The nanobody covered a largely nonpolar patch on a c-type cytochrome from Limisphaerales, formed by a proline-rich loop, a neighbouring helix, and a short strand with the loop that follows it. Lysine and arginine side chains bordered the patch. All the structures and binding effects described here were predicted by computation, and none was measured.

Target sequence: MRQSVHMVIGIPPRSWALAVGVALAVSHASLHADGATLFQKNCAPCHGPKGKPNAKMVRLLGVRDLTQSRISEAEIERQILEGRLEGTRQVMPAFKESLKEAEVKALVQHVLGLRRQSR

Starting nanobody: QVQLVESGGGLVQAGGSLTLSCVASGRTIDVYNMGWFRQAPGKEREFVAAIFPVGGFKNYADSVKGRFTISRDDAKNTVYLQMNSLKPEETAVYYCAAFSMDDDDDRPGYSDYWGQGTQVTVSS

Backbone model:
Amino acid sequence: MRQSVHMVIGIPPRSWALAVGVALAVSHASLHADGATLFQKNCAPCHGPKGKPNAKMVRLLGVRDLTQSRISEAEIERQILEGRLEGTRQVMPAFKESLKEAEVKALVQHVLGLRRQSR
Amino acid sequence: QVQLVESGGGLVQAGGSLTLSCVASGRTIDVYNMGWFRQAPGKEREFVAAIFPVGGFKNYADSVKGRFTISRDDAKNTVYLQMNSLKPEETAVYYCAAFSMDDDDDRPGYSDYWGQGTQVTVSS
């Protein structure tokens, strides 16, 4: 896949347009679809890199073990978008303003995958 | 490995204000959950405030909410605790902490890093 980028240096005029299109598609997929990378950046600081929070996060925020969670796929998505409250206190931030729909869906699938991983 | 150094402690009158700083070295703090804890003489170390690397999300102990503000400056690799309306019972050694959720399942409760602490004394 990366080999076609090196052919662009030769500047073949019309074949270059096709190579540019492939590079753009790779860039978009890389930017929007990586649930594991999104999870490490946005979720792991509190949930743990494999969805198992340490005792400090449990005590401070009531963070739950994602590998043992049985909430519905729709509820996972809702908690990502809206966050979680205890009474009036936000204990999980809302991501609807900072993540795109495709990114949220990628995270939902990643969280579901954590349930299927054996410990 | 991250090293944490607190500063800004000292003697302050009740009702006064003080700003603590925690400078980190060895790694950038943008990937750590950062927190302030305190230990008064004869008491257990207790949570004061935390700031998370996600969206500037913050959490406070109920006893300090509304009076203390935690913040971070990633460019200076520094975490701050602004303490306003200080009370004598807040006299304690204040510790900065960094918490990393390492990927290794065989090390639960893993990478906790602590500073040496800075004394805060609130006089009546």

Residues are numbered sequentially along each chain, without an antibody numbering scheme. The nanobody began with its first binding loop, CDR1, on the target's Pro45, CDR2 spread from there to the strand around Gln90, and CDR3 reaching the target's Pro49 and Lys56. Each design was made from the best one so far, called the working design, and compared with it. Mutations always refer to the binder.

## Design 1: positions 52 and 53

Changing phenylalanine 52 to tryptophan and proline 53 to tryptophan, both in CDR2, greatly reduced predicted binding. The binder's Phe52 had rested against the target's Cys46, Met57 and Leu61, and its Pro53 against the target's Pro45. The variant had no reliable binding pose. Two bulky rings may have overfilled a close-fitting region, and the starting sequence remained the working design.

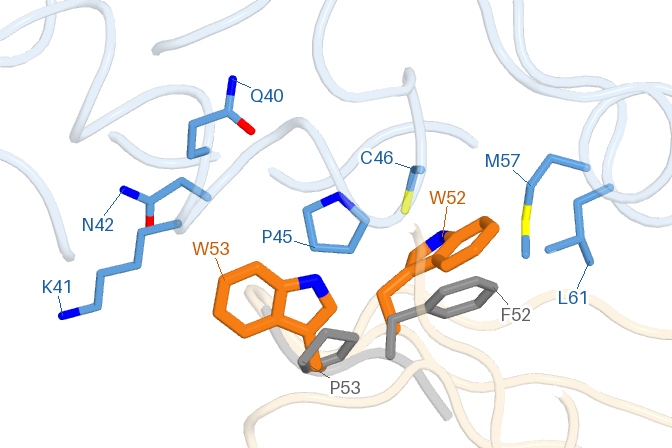
Phenylalanine 52 to tryptophan and proline 53 to tryptophan near the target's Pro45, Cys46, Met57 and Leu61, with old side chains gray, new ones orange and target residues blue. In every panel, a dashed line is a polar contact in that particular model; only those that persist from model to model count as bonds in the text.

## Design 2: positions 52 and 103

Phenylalanine 52 to leucine in CDR2, with aspartate 103 to glutamate in CDR3, gave a large predicted loss. Leucine is hydrophobic but lacks the flat ring that had met the target's Cys46, Met57 and Leu61, while glutamate lengthened a side chain lying against the target's Pro49. The complex could not be modelled with confidence, and either mutation could have been responsible.

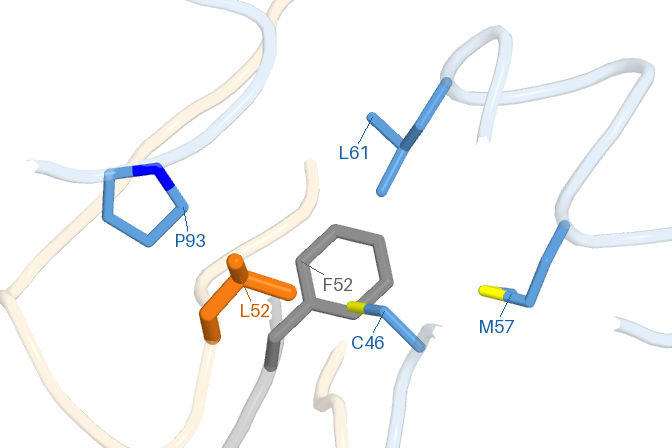
Phenylalanine 52 to leucine, with the target's Cys46, Met57, Leu61 and Pro93.

## Design 3: positions 33, 53, 59 and 105

This design combined asparagine 33 to tyrosine in CDR1, proline 53 to valine and asparagine 59 to aspartate in CDR2, and aspartate 105 to tyrosine in CDR3. Predicted binding was reduced. The binder's Asn33 and Pro53 had both touched the target's Pro45, its Asn59 had hydrogen-bonded to the target's Arg89, and its Asp105 had no stable partner. An acid near Arg89 might seem suitable, but no dependable pose emerged to show such a pairing.

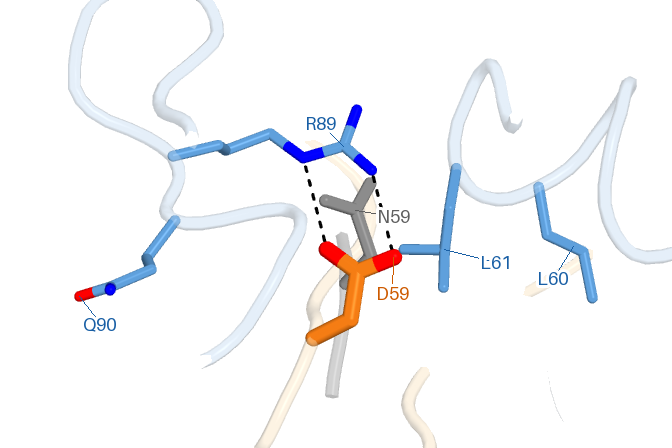
Asparagine 59 to aspartate beside the target's Leu60, Leu61, Arg89 and Gln90.

## Design 4: position 99

On its own, phenylalanine 99 to aspartate in CDR3 was predicted to strengthen binding. The ring had simply leaned on the target's Lys56. Aspartate kept that contact and added a hydrogen bond to the target's Asn54 as the binder shifted. A small acid probably suited this polar, positively charged edge better than a hydrophobic ring. This became the working design.

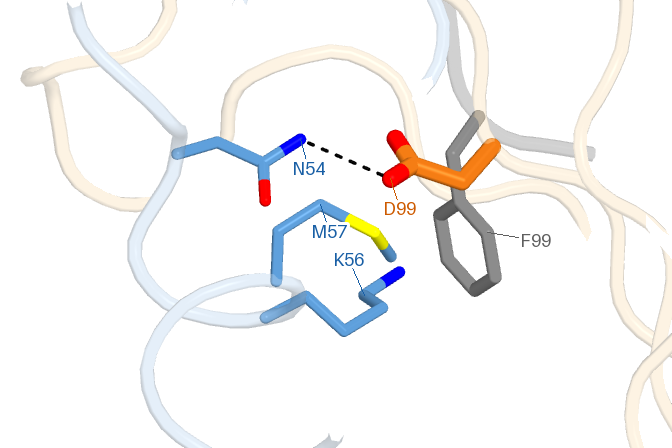
Phenylalanine 99 to aspartate near the target's Asn54, Lys56 and Met57.

## Design 5: position 59

With asparagine 59 to tyrosine in CDR2, the modelled interface improved. Asparagine had touched the target's Leu61 and hydrogen-bonded to Arg89 and the Gln90 backbone. Tyrosine gave up the Gln90 bond but kept the one to Arg89, and lay against Leu60, Leu61 and Arg89. A ring with a polar tip plausibly suited this mixed surface.

The pose shifted, and the binder's framework engaged the target's Arg89 through a hydrogen bond from the Tyr60 backbone and a salt bridge from Asp62, although the binder's like-charged Lys65 also came close. Tyr59 was carried forward.

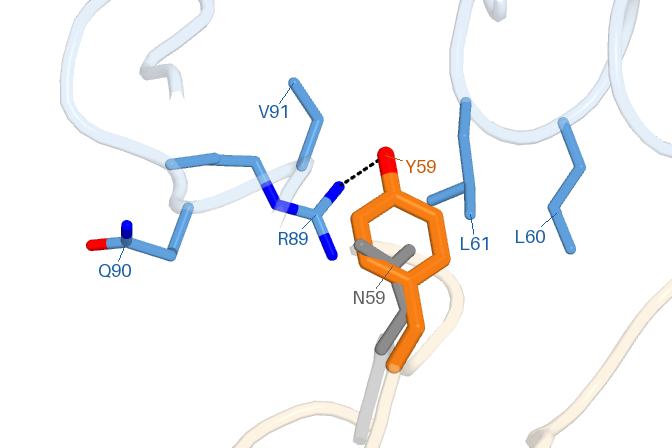
Asparagine 59 to tyrosine against the target's Leu60, Leu61, Arg89 and Gln90.

## Design 6: positions 104 and 109

Aspartate 104 to tryptophan and glycine 109 to glutamate, both in CDR3, produced a predicted gain. Neither original residue had held a lasting contact. Trp104 now covered the target's loop from Pro45 to Pro49, reached its Pro53, Asn54 and Met57, and hydrogen-bonded to its Lys52 backbone. Glu109 had no regular partner, while the binder's Asp99 traded its bond to the target's Asn54 for a salt bridge with Lys56. Burial of the broad indole ring was the likeliest explanation, though it was not tested alone. Both mutations were kept.

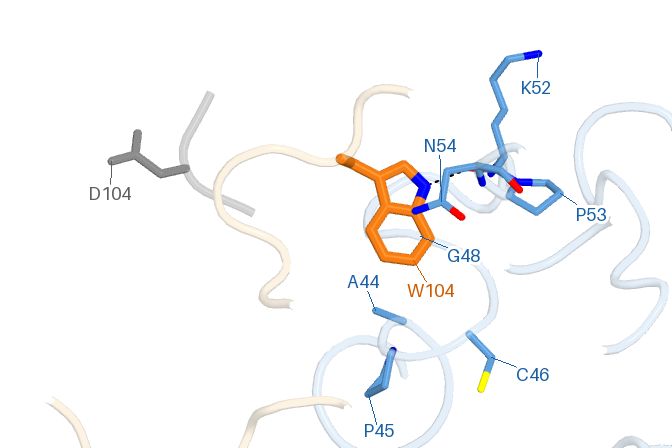
Aspartate 104 to tryptophan near the target's Pro45, Cys46, Lys52 and Pro53, with the old binder laid onto the new pose.

## Design 7: positions 57 and 107

Predicted binding fell sharply with phenylalanine 57 to tyrosine in CDR2 and arginine 107 to serine in CDR3. The binder's Phe57 had nestled among the target's Leu61, Gln90, Val91 and Pro93, whereas Arg107 had no consistent contact. No credible pose was found. The added hydroxyl may have been unwelcome in a mostly nonpolar site, or the arginine may have helped shape its own loop.

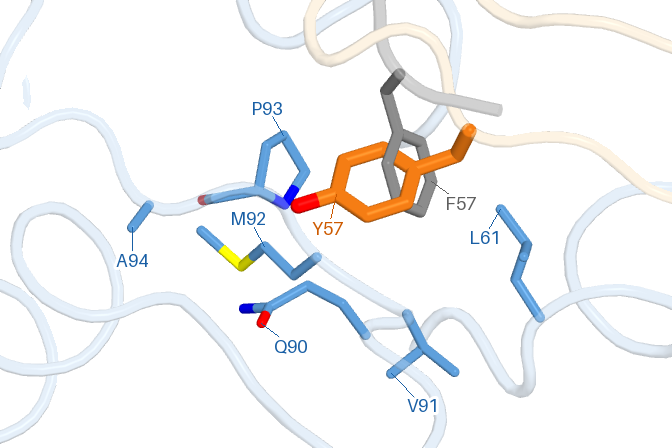
Phenylalanine 57 to tyrosine among the target's Leu61, Gln90, Val91 and Pro93.

## Design 8: positions 99 and 102

In CDR3, aspartate 99 to phenylalanine and aspartate 102 to leucine together reduced predicted binding. The restored ring touched the target's Lys56 and Met57 but could not form the salt bridge, and position 102 stayed out of steady contact. The binder's Trp104 also lost its hold on the target's Cys46, His47 and Lys52 backbone. The result agreed with the preference for aspartate seen in design 4.

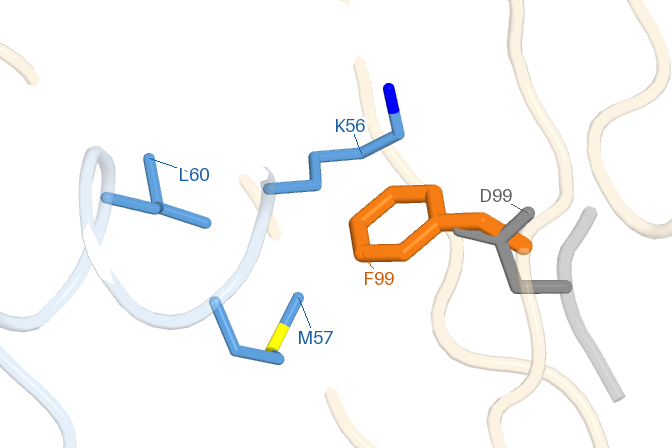
Aspartate 99 to phenylalanine beside the target's Lys56, Met57 and Leu60.

## Design 9: positions 54 and 111

A large predicted loss followed valine 54 to asparagine in CDR2 and serine 111 to tryptophan in CDR3. The binder's Val54 had fitted against the target's Asn42, Pro45 and Phe95, while Ser111 only grazed the target's Lys56. The variant's placement was too uncertain to interpret, but a polar amide in the valine's largely hydrophobic niche was one possible cause, and the bulk of tryptophan another.

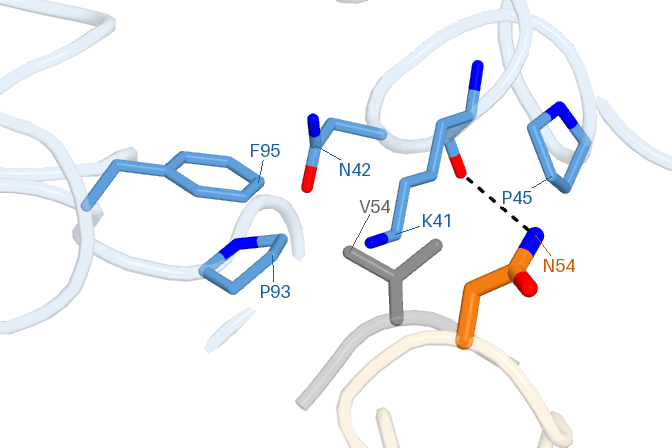
Valine 54 to asparagine near the target's Asn42, Pro45 and Phe95.

## Design 10: positions 32, 55, 101 and 110

The mutations were tyrosine 32 to phenylalanine in CDR1, glycine 55 to asparagine in CDR2, and methionine 101 to leucine and tyrosine 110 to glutamate in CDR3. Predicted binding improved. Where glycine had made no steady contact, Asn55 touched the target's Phe95 and hydrogen-bonded to Ser98 and the Ala94 backbone. Leu101 met the target's Ala44 as methionine had, position 110 still only brushed Lys56, and position 32 stayed uninvolved.

The asparagine offered the clearest explanation, but the effects could not be separated, and all four mutations entered the working design. In that model the binder's Glu109 paired with the target's Arg59, Ser111 hydrogen-bonded to Lys56, and the Pro108 backbone bonded to the target's backbone at Ala55 and Lys56.

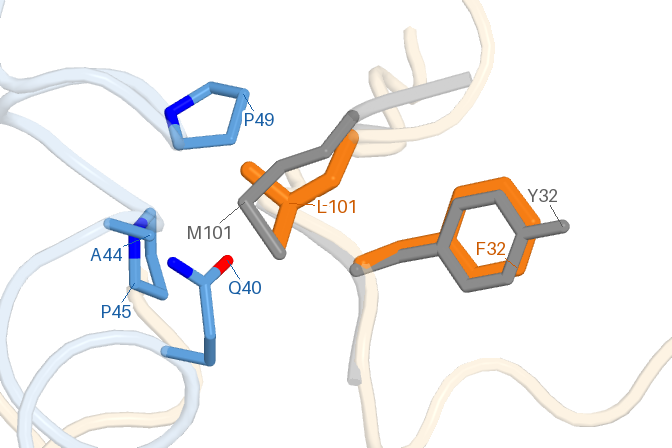
Methionine 101 to leucine and tyrosine 32 to phenylalanine, with the target's Gln40, Ala44, Pro45 and Pro49.

## Design 11: positions 33, 53, 59 and 101

Asparagine 33 to aspartate in CDR1, proline 53 to threonine and tyrosine 59 to threonine in CDR2, and leucine 101 to glutamine in CDR3 were predicted to weaken binding greatly. The binder's positions 33 and 53 both let go of the target's Pro45, although Gln101 moved onto it from Ala44. Thr59 hydrogen-bonded to the target's Arg89 and Gln90 backbone but no longer reached Leu60, and the framework's links to Arg89 vanished. The new polar contacts apparently could not replace the lost fit.

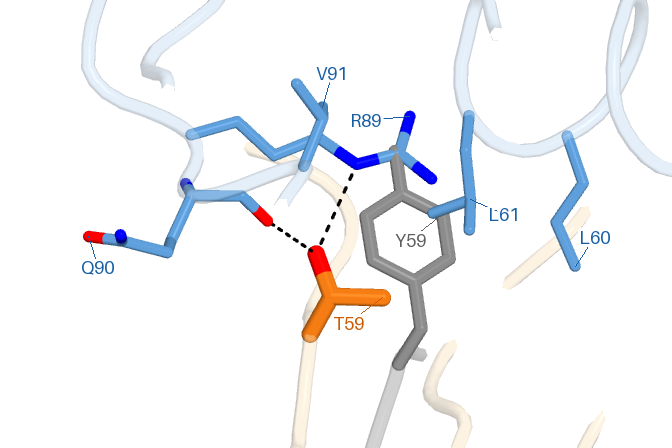
Tyrosine 59 to threonine near the target's Leu60, Leu61, Arg89 and Gln90.

## Design 12: positions 54, 57, 59 and 111

Valine 54 to serine, phenylalanine 57 to tyrosine and tyrosine 59 to phenylalanine in CDR2, plus serine 111 to aspartate in CDR3, caused a large predicted loss. No trustworthy pose remained. The mutations made two hydrophobic binder residues more polar, removed the hydroxyl available to the target's Arg89, and replaced the serine bonded to Lys56. Tyr57 had also appeared in design 7, adding to the suspicion against it without isolating its effect.

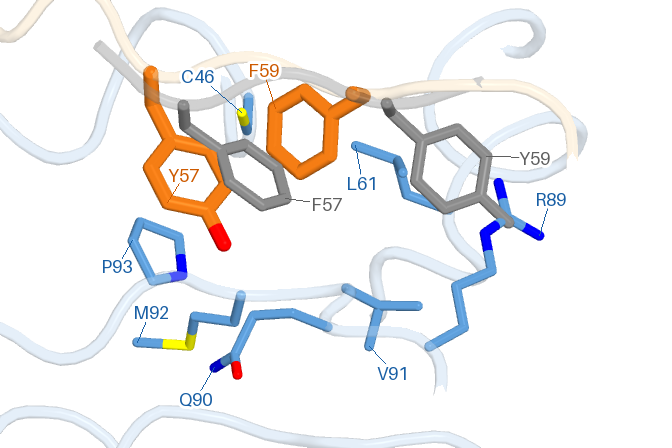
Tyrosine 59 to phenylalanine and phenylalanine 57 to tyrosine, with the target's Leu61, Arg89, Val91 and Pro93.

## Design 13: positions 57, 59, 108 and 111

The modelled interface deteriorated badly with phenylalanine 57 to leucine and tyrosine 59 to methionine in CDR2, and proline 108 to glycine and serine 111 to lysine in CDR3. Of the ring's former partners on the target, Leu57 retained only Gln90. Met59 kept tyrosine's packing but not its hydrogen bond to Arg89. Gly108 and Lys111 lost their bonds to the target's helix, perhaps through added flexibility and repulsion from Lys56. The binder's Trp104 loosened too, and a salt bridge from its Asp112 to Lys56 did not compensate.

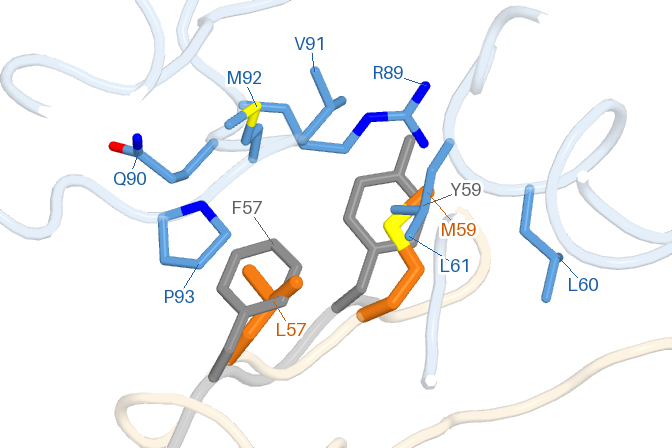
Tyrosine 59 to methionine and phenylalanine 57 to leucine near the target's Leu60, Leu61, Arg89 and Gln90.

## Design 14: positions 59, 99, 109 and 111

Tyrosine 59 to lysine in CDR2 came with aspartate 99 to glutamate, glutamate 109 to leucine and serine 111 to phenylalanine in CDR3. Predicted binding was reduced. Lys59 still touched the target's Leu61 but placed a positive charge beside Arg89. Leu109 and Phe111 merely rested on the target's Arg59 and Lys56, replacing a salt bridge and a hydrogen bond. Glu99 preserved the bridge to Lys56 and bonded to the target's Asn54, so the other mutations seemed likelier causes.

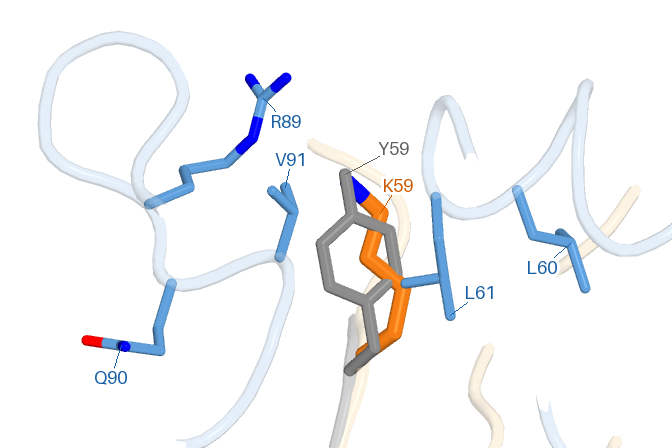
Tyrosine 59 to lysine beside the target's Leu61, Arg89 and Gln90.

## Design 15: positions 33, 54, 59 and 99

Combining asparagine 33 to aspartate in CDR1, valine 54 to isoleucine and tyrosine 59 to asparagine in CDR2, and aspartate 99 to serine in CDR3 severely reduced predicted binding. The variant could not be placed reliably. It lacked both the ring beside the target's Arg89 and the acid beside Lys56, and altered two binder residues touching Pro45. Even the conservative isoleucine could not be judged in such company.

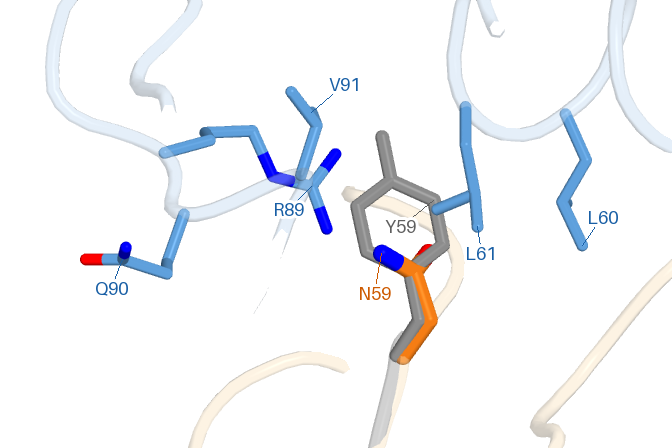
Tyrosine 59 to asparagine near the target's Leu60, Leu61 and Arg89, with the variant laid onto the earlier design's pose.

## Design 16: positions 59, 99, 101 and 111

Tyrosine 59 to glutamine in CDR2, with aspartate 99 to glycine, leucine 101 to methionine and serine 111 to aspartate in CDR3, gave a predicted loss. Gln59 hydrogen-bonded to the target's Arg89 and Gln90 backbone but missed Leu60, and Met101 moved from Ala44 to Pro45. Neither Gly99 nor Asp111 held the target's Lys56, which paired with the binder's Asp112 instead. The binder's Glu109 also lost its bridge to the target's Arg59. Having an acid nearby seemed to matter less than its exact placement.

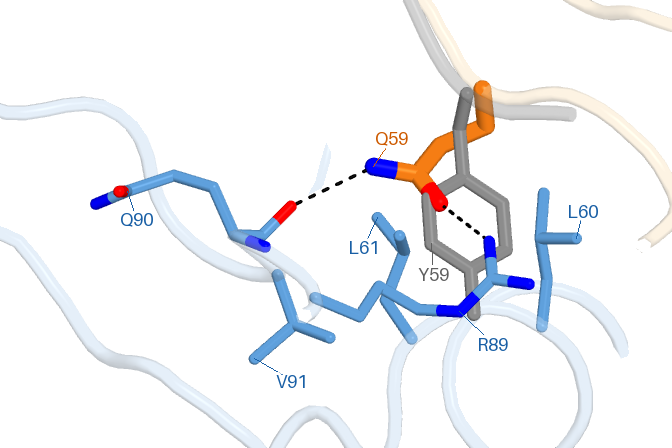
Tyrosine 59 to glutamine, with the target's Leu60, Leu61, Arg89 and Gln90.

## Design 17: positions 57 and 111

Phenylalanine 57 to alanine in CDR2 and serine 111 to glutamate in CDR3 were predicted to weaken binding greatly. Alanine removed the ring that had lain against the target's Leu61, Val91 and Pro93, probably leaving a gap. Glutamate could in principle have paired with the target's Lys56, as serine's hydroxyl had, but there was no convincing pose in which to check.

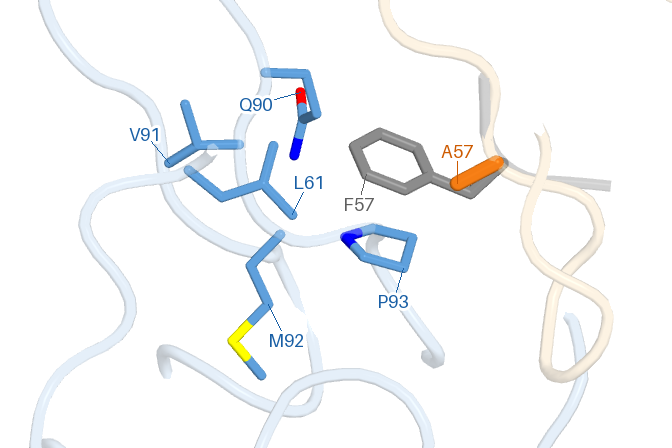
Phenylalanine 57 to alanine near the target's Leu61, Gln90, Val91 and Pro93, with the variant laid onto the earlier design's pose.

## Design 18: position 33

A single mutation in CDR1, asparagine 33 to glycine, brought a large predicted loss. The asparagine had both touched the target's Pro45 and hydrogen-bonded to its backbone, and glycine did neither. The binder's Pro53 also left Pro45, its Leu101 slid there from Ala44, and Trp104 lost its bond to the target's Lys52 backbone. This small amide appeared to help align all three binding loops.

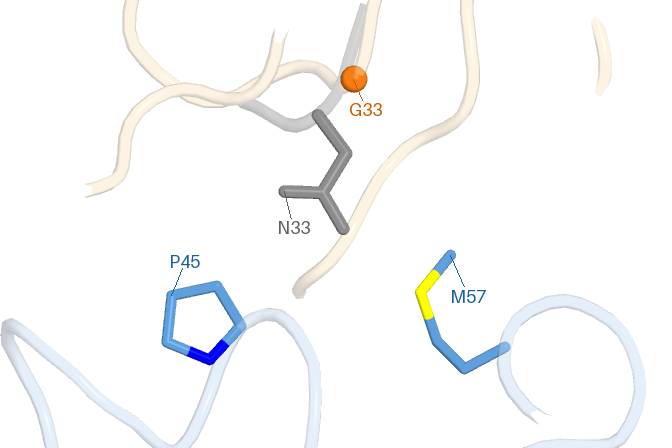
Asparagine 33 to glycine, with the target's Pro45 and Met57.

## The final design and the target's preferences

Design 10 was the best overall, with a confidently modelled interface and predicted binding far better than at the start. It carried Phe32, Asn55, Tyr59, Asp99, Leu101, Trp104, Glu109 and Glu110.

Final nanobody: QVQLVESGGGLVQAGGSLTLSCVASGRTIDVFNMGWFRQAPGKEREFVAAIFPVNGFKYYADSVKGRFTISRDDAKNTVYLQMNSLKPEETAVYYCAADSLDDWDDRPEESDYWGQGTQVTVSS

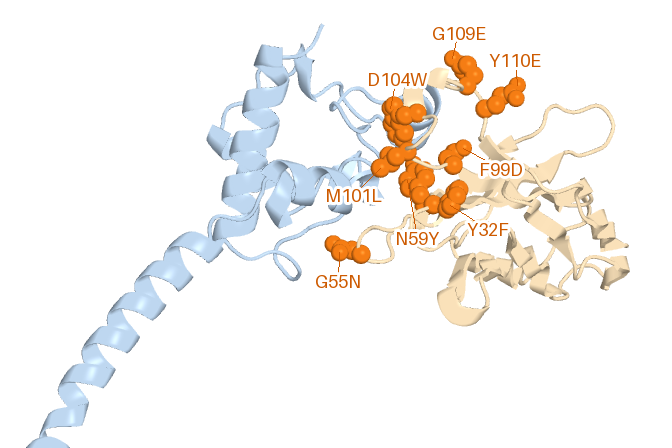
The whole final complex, with the target pale blue, the binder pale orange and side chains that differ from the start shown as orange spheres.

The predictions favored a close-fitting hydrophobic centre: the binder's Phe52 against the target's Cys46, Met57 and Leu61, Phe57 against Val91 and Pro93, and the compact Pro53 and Val54 around Pro45. Trp104 extended that cover across the target's proline-rich loop. Support for these residues came from contacts and combined mutations.

Single mutations gave firmer evidence for three binder positions. These favored asparagine at 33 to bond to the target's Pro45 backbone, tyrosine at 59 to span the leucines and Arg89, and aspartate at 99 beside Lys56. More tentatively, the models favored polar partners at the rim, with the binder's Asn55 facing the target's Ser98, Asp62 facing Arg89, Glu109 facing Arg59 and Ser111 facing Lys56.

The predictions argued against resizing the central side chains or making them polar, removing the amide at 33, and placing more positive charge beside the target's Lys56 or Arg89.